Q: The target is a head-tail adaptor protein from Acidobacteriota: MSEAKRKEREAEAEETRTIAGRRFRRQGGGAWVDTAYQPAQATVNVRRGSEQFRALVADTPELRSIANAFSGEVIVVWQGRAYRIR

The starting nanobody, numbered sequentially along its chain, is: QVQLQESGGGLVQAGGSLRLSCAASGSTISDYNMGWYRQAPGKLRELVAAIFTDGNLEYADSVKGRFTISRDNAKNTVYLQMNSLKAEDTAVYYCNALPFRGPNAARYWGQGTQVTVSS

Modelled complex:
Amino acid sequence: MSEAKRKEREAEAEETRTIAGRRFRRQGGGAWVDTAYQPAQATVNVRRGSEQFRALVADTPELRSIANAFSGEVIVVWQGRAYRIR
Amino acid sequence: QVQLQESGGGLVQAGGSLRLSCAASGSTISDYNMGWYRQAPGKLRELVAAIFTDGNLEYADSVKGRFTISRDNAKNTVYLQMNSLKAEDTAVYYCNALPFRGPNAARYWGQGTQVTVSS
């Protein structure tokens, strides 16, 4: 395996962003996942633009900022719940 | 652990301005997402503005262009500059702080300061 390919894989695995105090890692397929997310944890699915989404972000500026920072699917862990915003 | 004290509220005519202050003690505000919320009688508390640890800002649509949140880390104080005030801005304004550590952190709230906008 070439050194360049290994470094490319390591860079992709290390791609992270911090938004509103939460840290996210990019997964294959373009989704961003909160580093606190545990894969067995059930998610609450929330579609952008829905009434459920508006209620979720109404008084939680962190979740609004997170949803706006990513154009696609994001999983955020917030107050003991995992939200899948799509 | 952090304690918050709001000040600067009062009675003001519509179109006027006020500057609210939120003095923090017990912890350094640079470690917190800071926010202003307000609650009018008979209504739910609503977000007004937030400033995050990374410097990014959020505003409620109803106050964009009129209100500005800012932070002075040297004074451990968050401000809300409120311009072009309307009667609809009448409320108790609360400062809060959310630690950016962990997904289960709770917000710390101040006691609130009354803003009354008269016609």

A: All structures and binding changes here are computed predictions, not laboratory measurements.

Q: Which binds more strongly, the start or a variant with N to H at position 33, A to D at 50 and A to N at 105?

A: The start is predicted to be far stronger, and the variant has no reliable pose. Originally, binder N33 in CDR1 hydrogen-bonds to target E62 and the A20 backbone, binder A50 in CDR2 rests on target P61, and binder A105's backbone in CDR3 bonds to target Q79. Burying aspartate against proline may be costly, but the three effects cannot be separated.

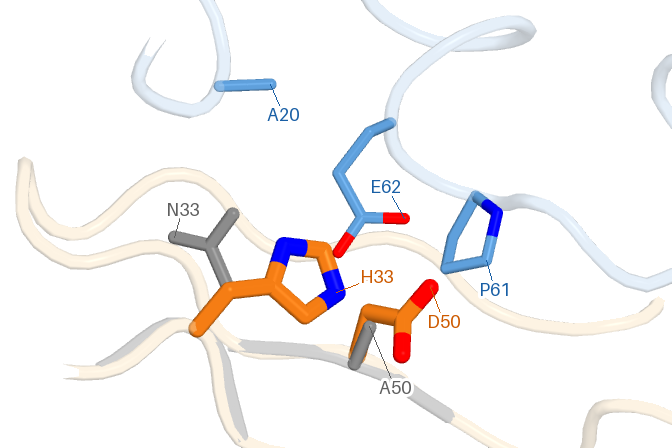
Substitutions at 33 and 50 overlaid on the starting pose near target A20, P61 and E62, with old side chains gray, new ones orange and target residues blue. These views use one predicted model apiece and draw its polar contacts as dashes; the text follows the consensus of the predictions, so the two can differ.

Q: How does E to D at position 58 affect affinity?

A: No discernible effect is predicted. The shorter CDR2 acid keeps its salt bridge to target R64 and its contact with P61, but loses S65. Elsewhere, binder F100 picks up target T18. The start remains the current lead.

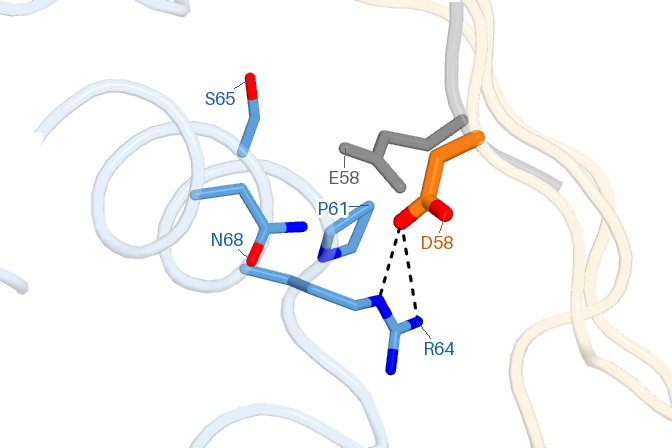
E to D at 58, beside target P61, R64 and S65.

Q: Is binding gained or reduced with E to V at 58, G to Q at 102 and R to S at 107?

A: Greatly reduced in the prediction, with no dependable pose. Two salt bridges become impossible: binder E58 to target R64, and binder R107 to target E62. Glutamine also adds bulk in CDR3 where glycine grazes target R22. Any of these could contribute.

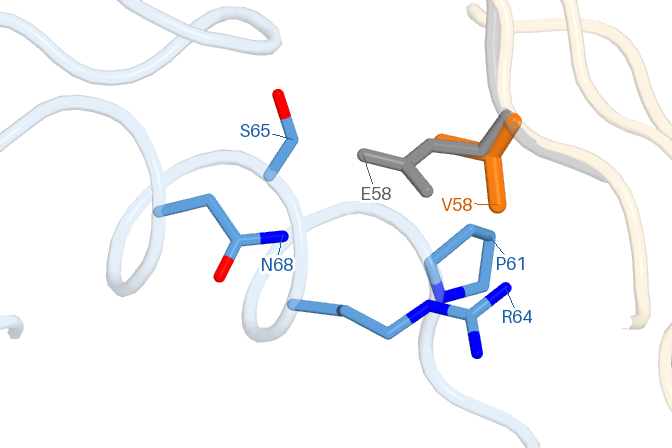
E to V at 58, overlaid on the starting pose near target P61 and R64.

Q: How does D to S at position 31 rank against the current lead?

A: They look equivalent in predicted binding. Neither CDR1 residue touches the target consistently, and a new contact between binder F100 and target A20 brings no evident benefit.

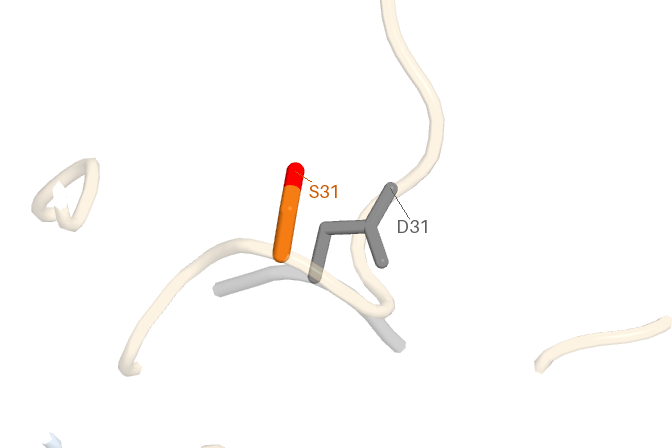
D to S at 31, with no target residue nearby.

Q: What do E to I at 58, P to L at 103 and R to K at 107 do to affinity?

A: Predicted affinity falls sharply, and the pose is uncertain. Isoleucine cannot pair with target R64, and lysine may not reach target E62 as arginine does. Binder P103 lies against target R22 and V77 and makes a backbone bond with Q79, so replacing its rigid ring might also unsettle CDR3.

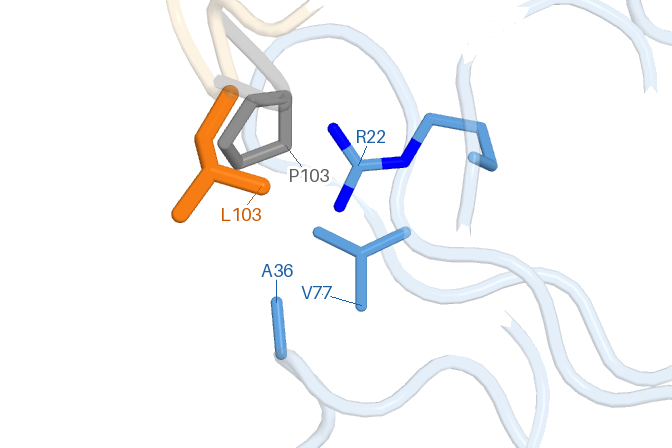
P to L at 103, near target R22, A36 and V77.

Q: Does A to M at position 50 gain or lose binding?

A: The prediction is a large loss, with no trustworthy pose. Binder A50 sits directly against P61 in a target helix. Since this substitution comes alone, it suggests there is room for a methyl group but not a long side chain.

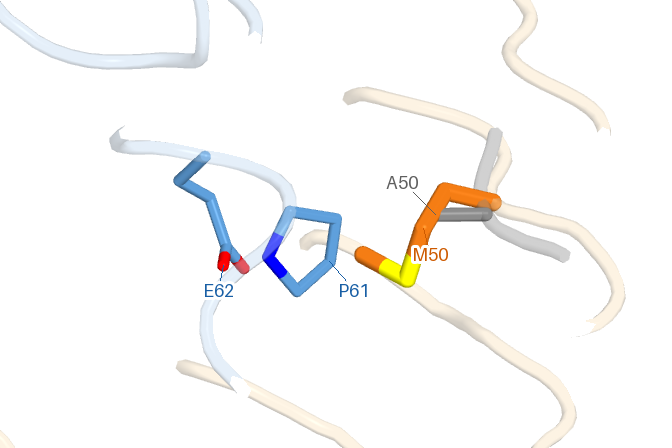
A to M at 50, beside target P61 and E62.

Q: Which is stronger, the current lead or a variant with F to L at 52, L to F at 98 and R to L at 107?

A: The lead, by a wide predicted margin; the variant finds no convincing pose. Binder F52 spreads across target A20, P61, E62 and S65, which leucine may cover less well. Phenylalanine might crowd target W78, where binder L98 rests, and leucine at 107 cannot pair with target E62.

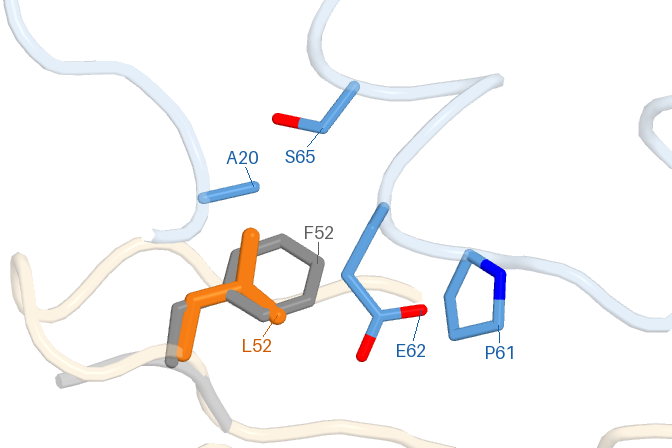
F to L at 52, overlaid on the starting pose near target A20, P61, E62 and S65.

Q: What is the effect of L to T at 57, N to L at 104 and A to H at 105?

A: Predicted affinity increases, making this the current lead. Binder H105 keeps the backbone bond to target Q79 and adds a hydrogen bond to R22, while binder F100 gains target R22 and W78. In exchange, binder 104 loses its bond to the target G80 backbone, and binder P103 loses target V77 and Q79. Position 57 has no stable contact either way. Histidine's polar ring plausibly helps, but its contribution is not isolated.

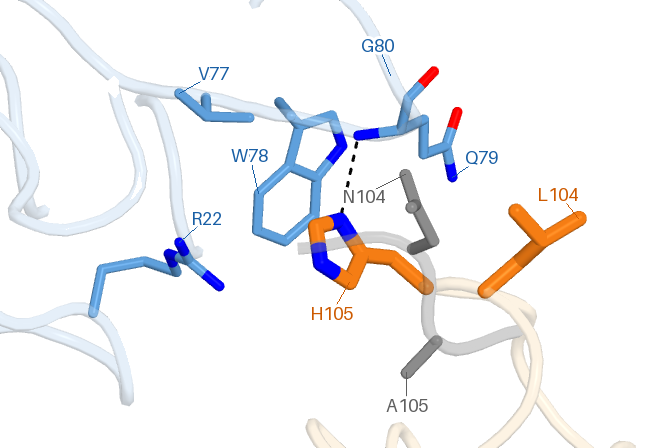
Substitutions at 104 and 105, near target R22, Q79 and G80.

Q: Is binding gained or reduced with F to Q at 100, H to N at 105 and R to H at 107?

A: It is predicted to drop steeply, leaving no reliable pose. The variant gives up binder F100's ring against target G21, R22 and W78, the histidine that bonds to target R22, and the arginine paired with target E62. Lost aromatic packing is one possible cause.

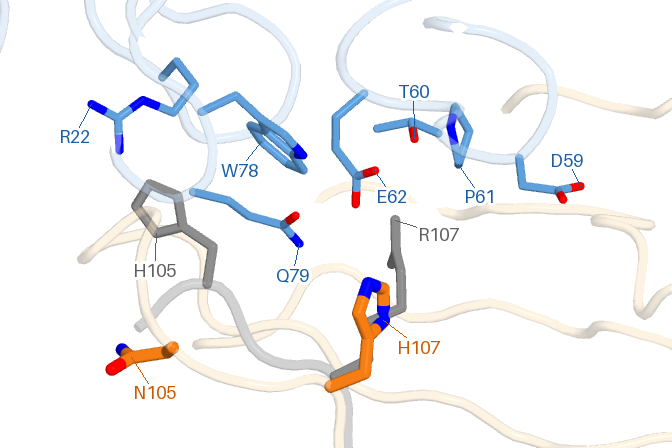
Substitutions at 105 and 107, overlaid on the lead's pose near target R22, E62 and Q79.

Q: How does a variant with N to Y at 33, E to T at 58 and R to K at 107 rank?

A: Far below the lead in predicted binding, with its placement unresolved. Tyrosine may be too large for binder N33's bonds to target A20 and E62. Threonine shortens the side chain lying on target P61 and S65, and lysine could alter the salt bridge to E62.

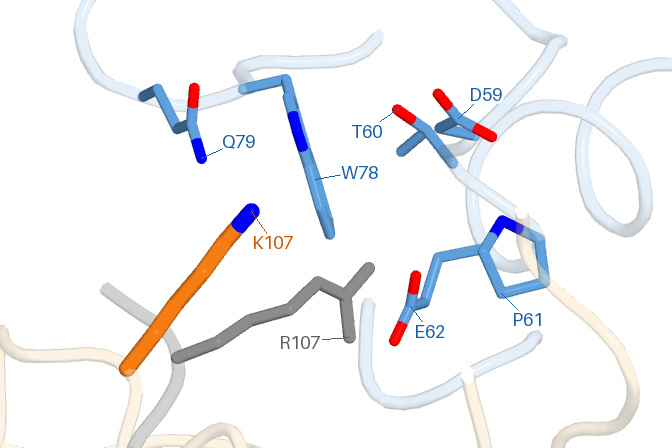
R to K at 107, overlaid on the lead's pose near target D59 and E62.

Q: How does P to I at position 99 affect affinity?

A: Predicted affinity rises greatly, and this becomes the current lead. Neither residue holds a contact with the target. However, binder G102's backbone now bonds to target R22, and binder P103 makes backbone bonds with target Q79 and G80, while binder L98 loses a contact with target E62. Removing proline's constraint probably lets CDR3 settle into a better shape.

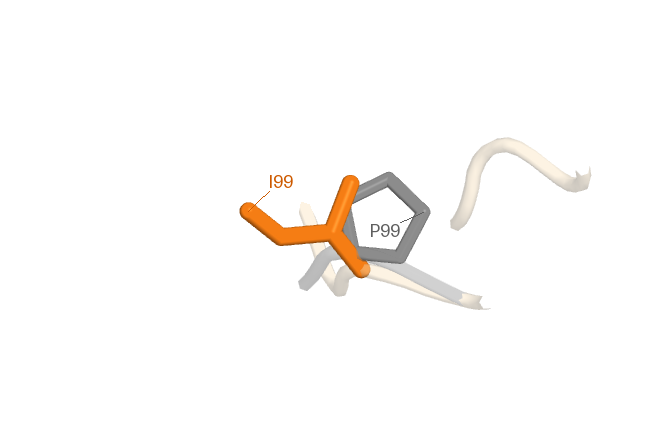
P to I at 99, with no target residue nearby.

Q: Does D to S at 31 gain or lose binding on this lead?

A: Neither; predicted binding is essentially unchanged. Both side chains again lack a lasting target contact, so the lead keeps aspartate.

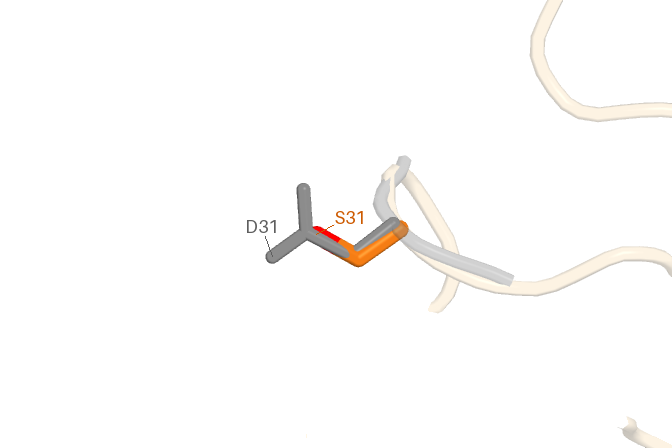
D to S at 31, with no target residue close enough to show.

Q: Which is stronger, the lead or a variant with Y to H at 59, L to W at 104 and H to E at 105?

A: The lead is predicted to be much stronger, and the variant's pose is uncertain. In the lead, binder L104 lies on target Q79, while binder H105 packs against target W78 and Q79 and bonds to Q79 through both backbone and side chain. Tryptophan's bulk or glutamate's charge could disrupt this. Binder Y59 bonds to target R64 through its backbone, which histidine could in principle preserve.

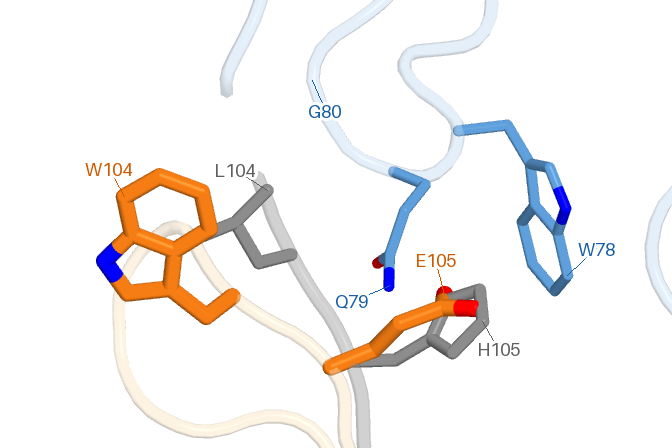
Substitutions at 104 and 105, overlaid on the lead's pose near target W78, Q79 and G80.

Q: What do P to A at 103, L to N at 104 and H to A at 105 do to affinity?

A: Predicted affinity decreases. Binder 103 loses its backbone bonds to target Q79 and G80, binder 104 only brushes those residues, and binder 105 no longer holds target W78 or Q79. Together, the smaller or more polar side chains seem to loosen CDR3's grip.

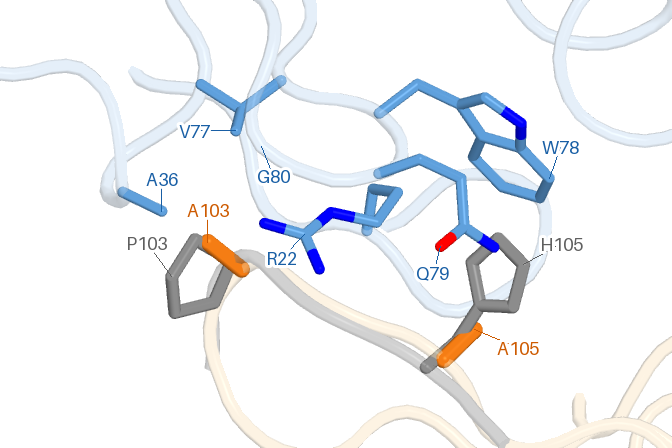
Substitutions at 103 and 105, near target R22, W78, Q79 and G80.

Q: Is binding gained or reduced with N to I at position 56?

A: Greatly reduced, according to the prediction. Neither residue makes a steady target contact, so contacts don't explain it. Asparagine may support a CDR2 turn that branched isoleucine cannot adopt.

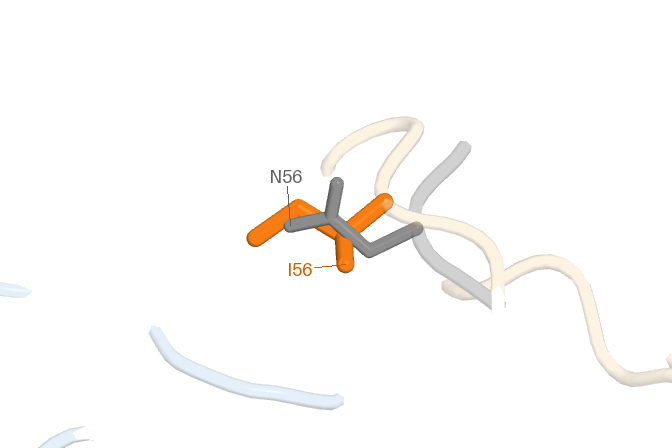
N to I at 56, with no target residue nearby.

Q: How does a variant with T to K at 53, L to N at 98 and H to N at 105 rank?

A: It is predicted to bind far more weakly, with no dependable pose. Small polar asparagines replace binder L98 and H105, which both pack against target W78, possibly leaving that ring poorly covered. Lysine also adds length and charge where binder T53 skims target G21.

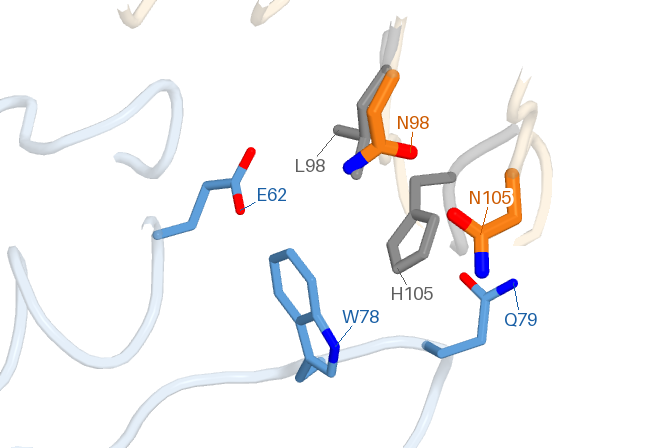
Substitutions at 98 and 105, overlaid on the lead's pose near target E62, W78 and Q79.

Q: What is the effect of P to Q at position 103?

A: Predicted affinity is about the same, so the lead keeps proline. Glutamine preserves the backbone bonds with target Q79 and G80, touches V77, and adds hydrogen bonds to Q41 and the A36 backbone. These may merely offset the cost of ordering a flexible polar side chain.

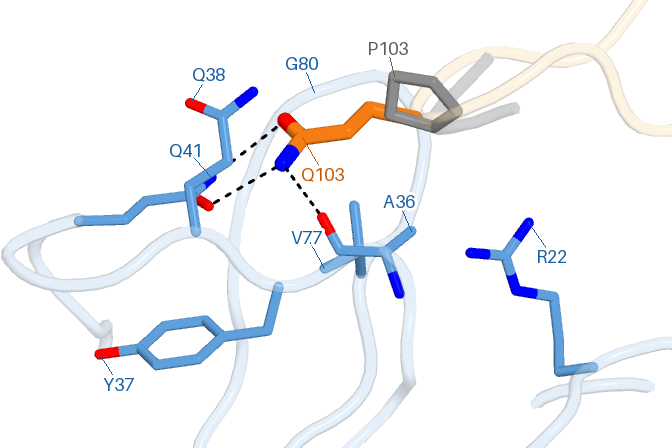
P to Q at 103, near target A36, Q41, V77 and G80.

Q: Which design is best overall?

A: The one carrying L to T at 57, P to I at 99, N to L at 104 and A to H at 105. It has a confidently modelled interface and far stronger predicted binding than the start: QVQLQESGGGLVQAGGSLRLSCAASGSTISDYNMGWYRQAPGKLRELVAAIFTDGNTEYADSVKGRFTISRDNAKNTVYLQMNSLKAEDTAVYYCNALIFRGPLHARYWGQGTQVTVSS

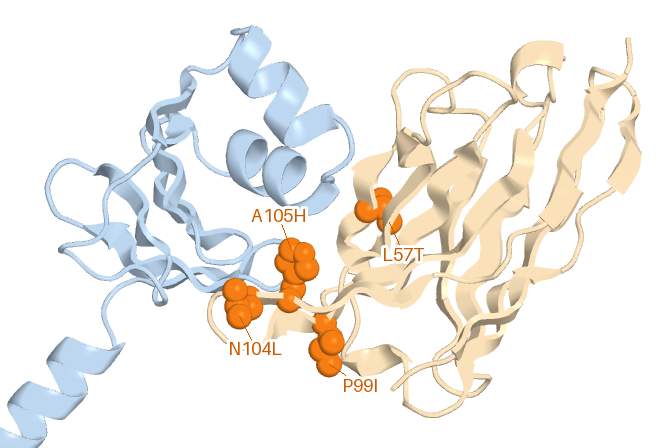
The final complex, with the target pale blue, the binder pale orange and substituted side chains as orange spheres.

Q: What does this target want from a binder?

A: Around target D59 to S65, the predictions favor keeping small A50, hydrophobic L47 and aromatic F52 against P61. Binder N33 and Y37 supply hydrogen bonds to target E62 and D59, and binder Y59's backbone bonds to target R64. Either acid suits binder 58 in the starting design.

Around target R22 and W78 to G80, they favor hydrophobic L98, F100 and L104 in the binder, with H105 both packing and hydrogen-bonding. Isoleucine at 99 appears to position the backbone of 102 and 103 for bonding, and either proline or glutamine serves at 103.

They disfavor bulk at binder 50, isoleucine at 56, proline at 99 and replacing 103 to 105 together with smaller or more polar residues. Keeping binder R107 is prudent but less certain: it is replaced only alongside other residues, and its salt bridge is not among the final contacts.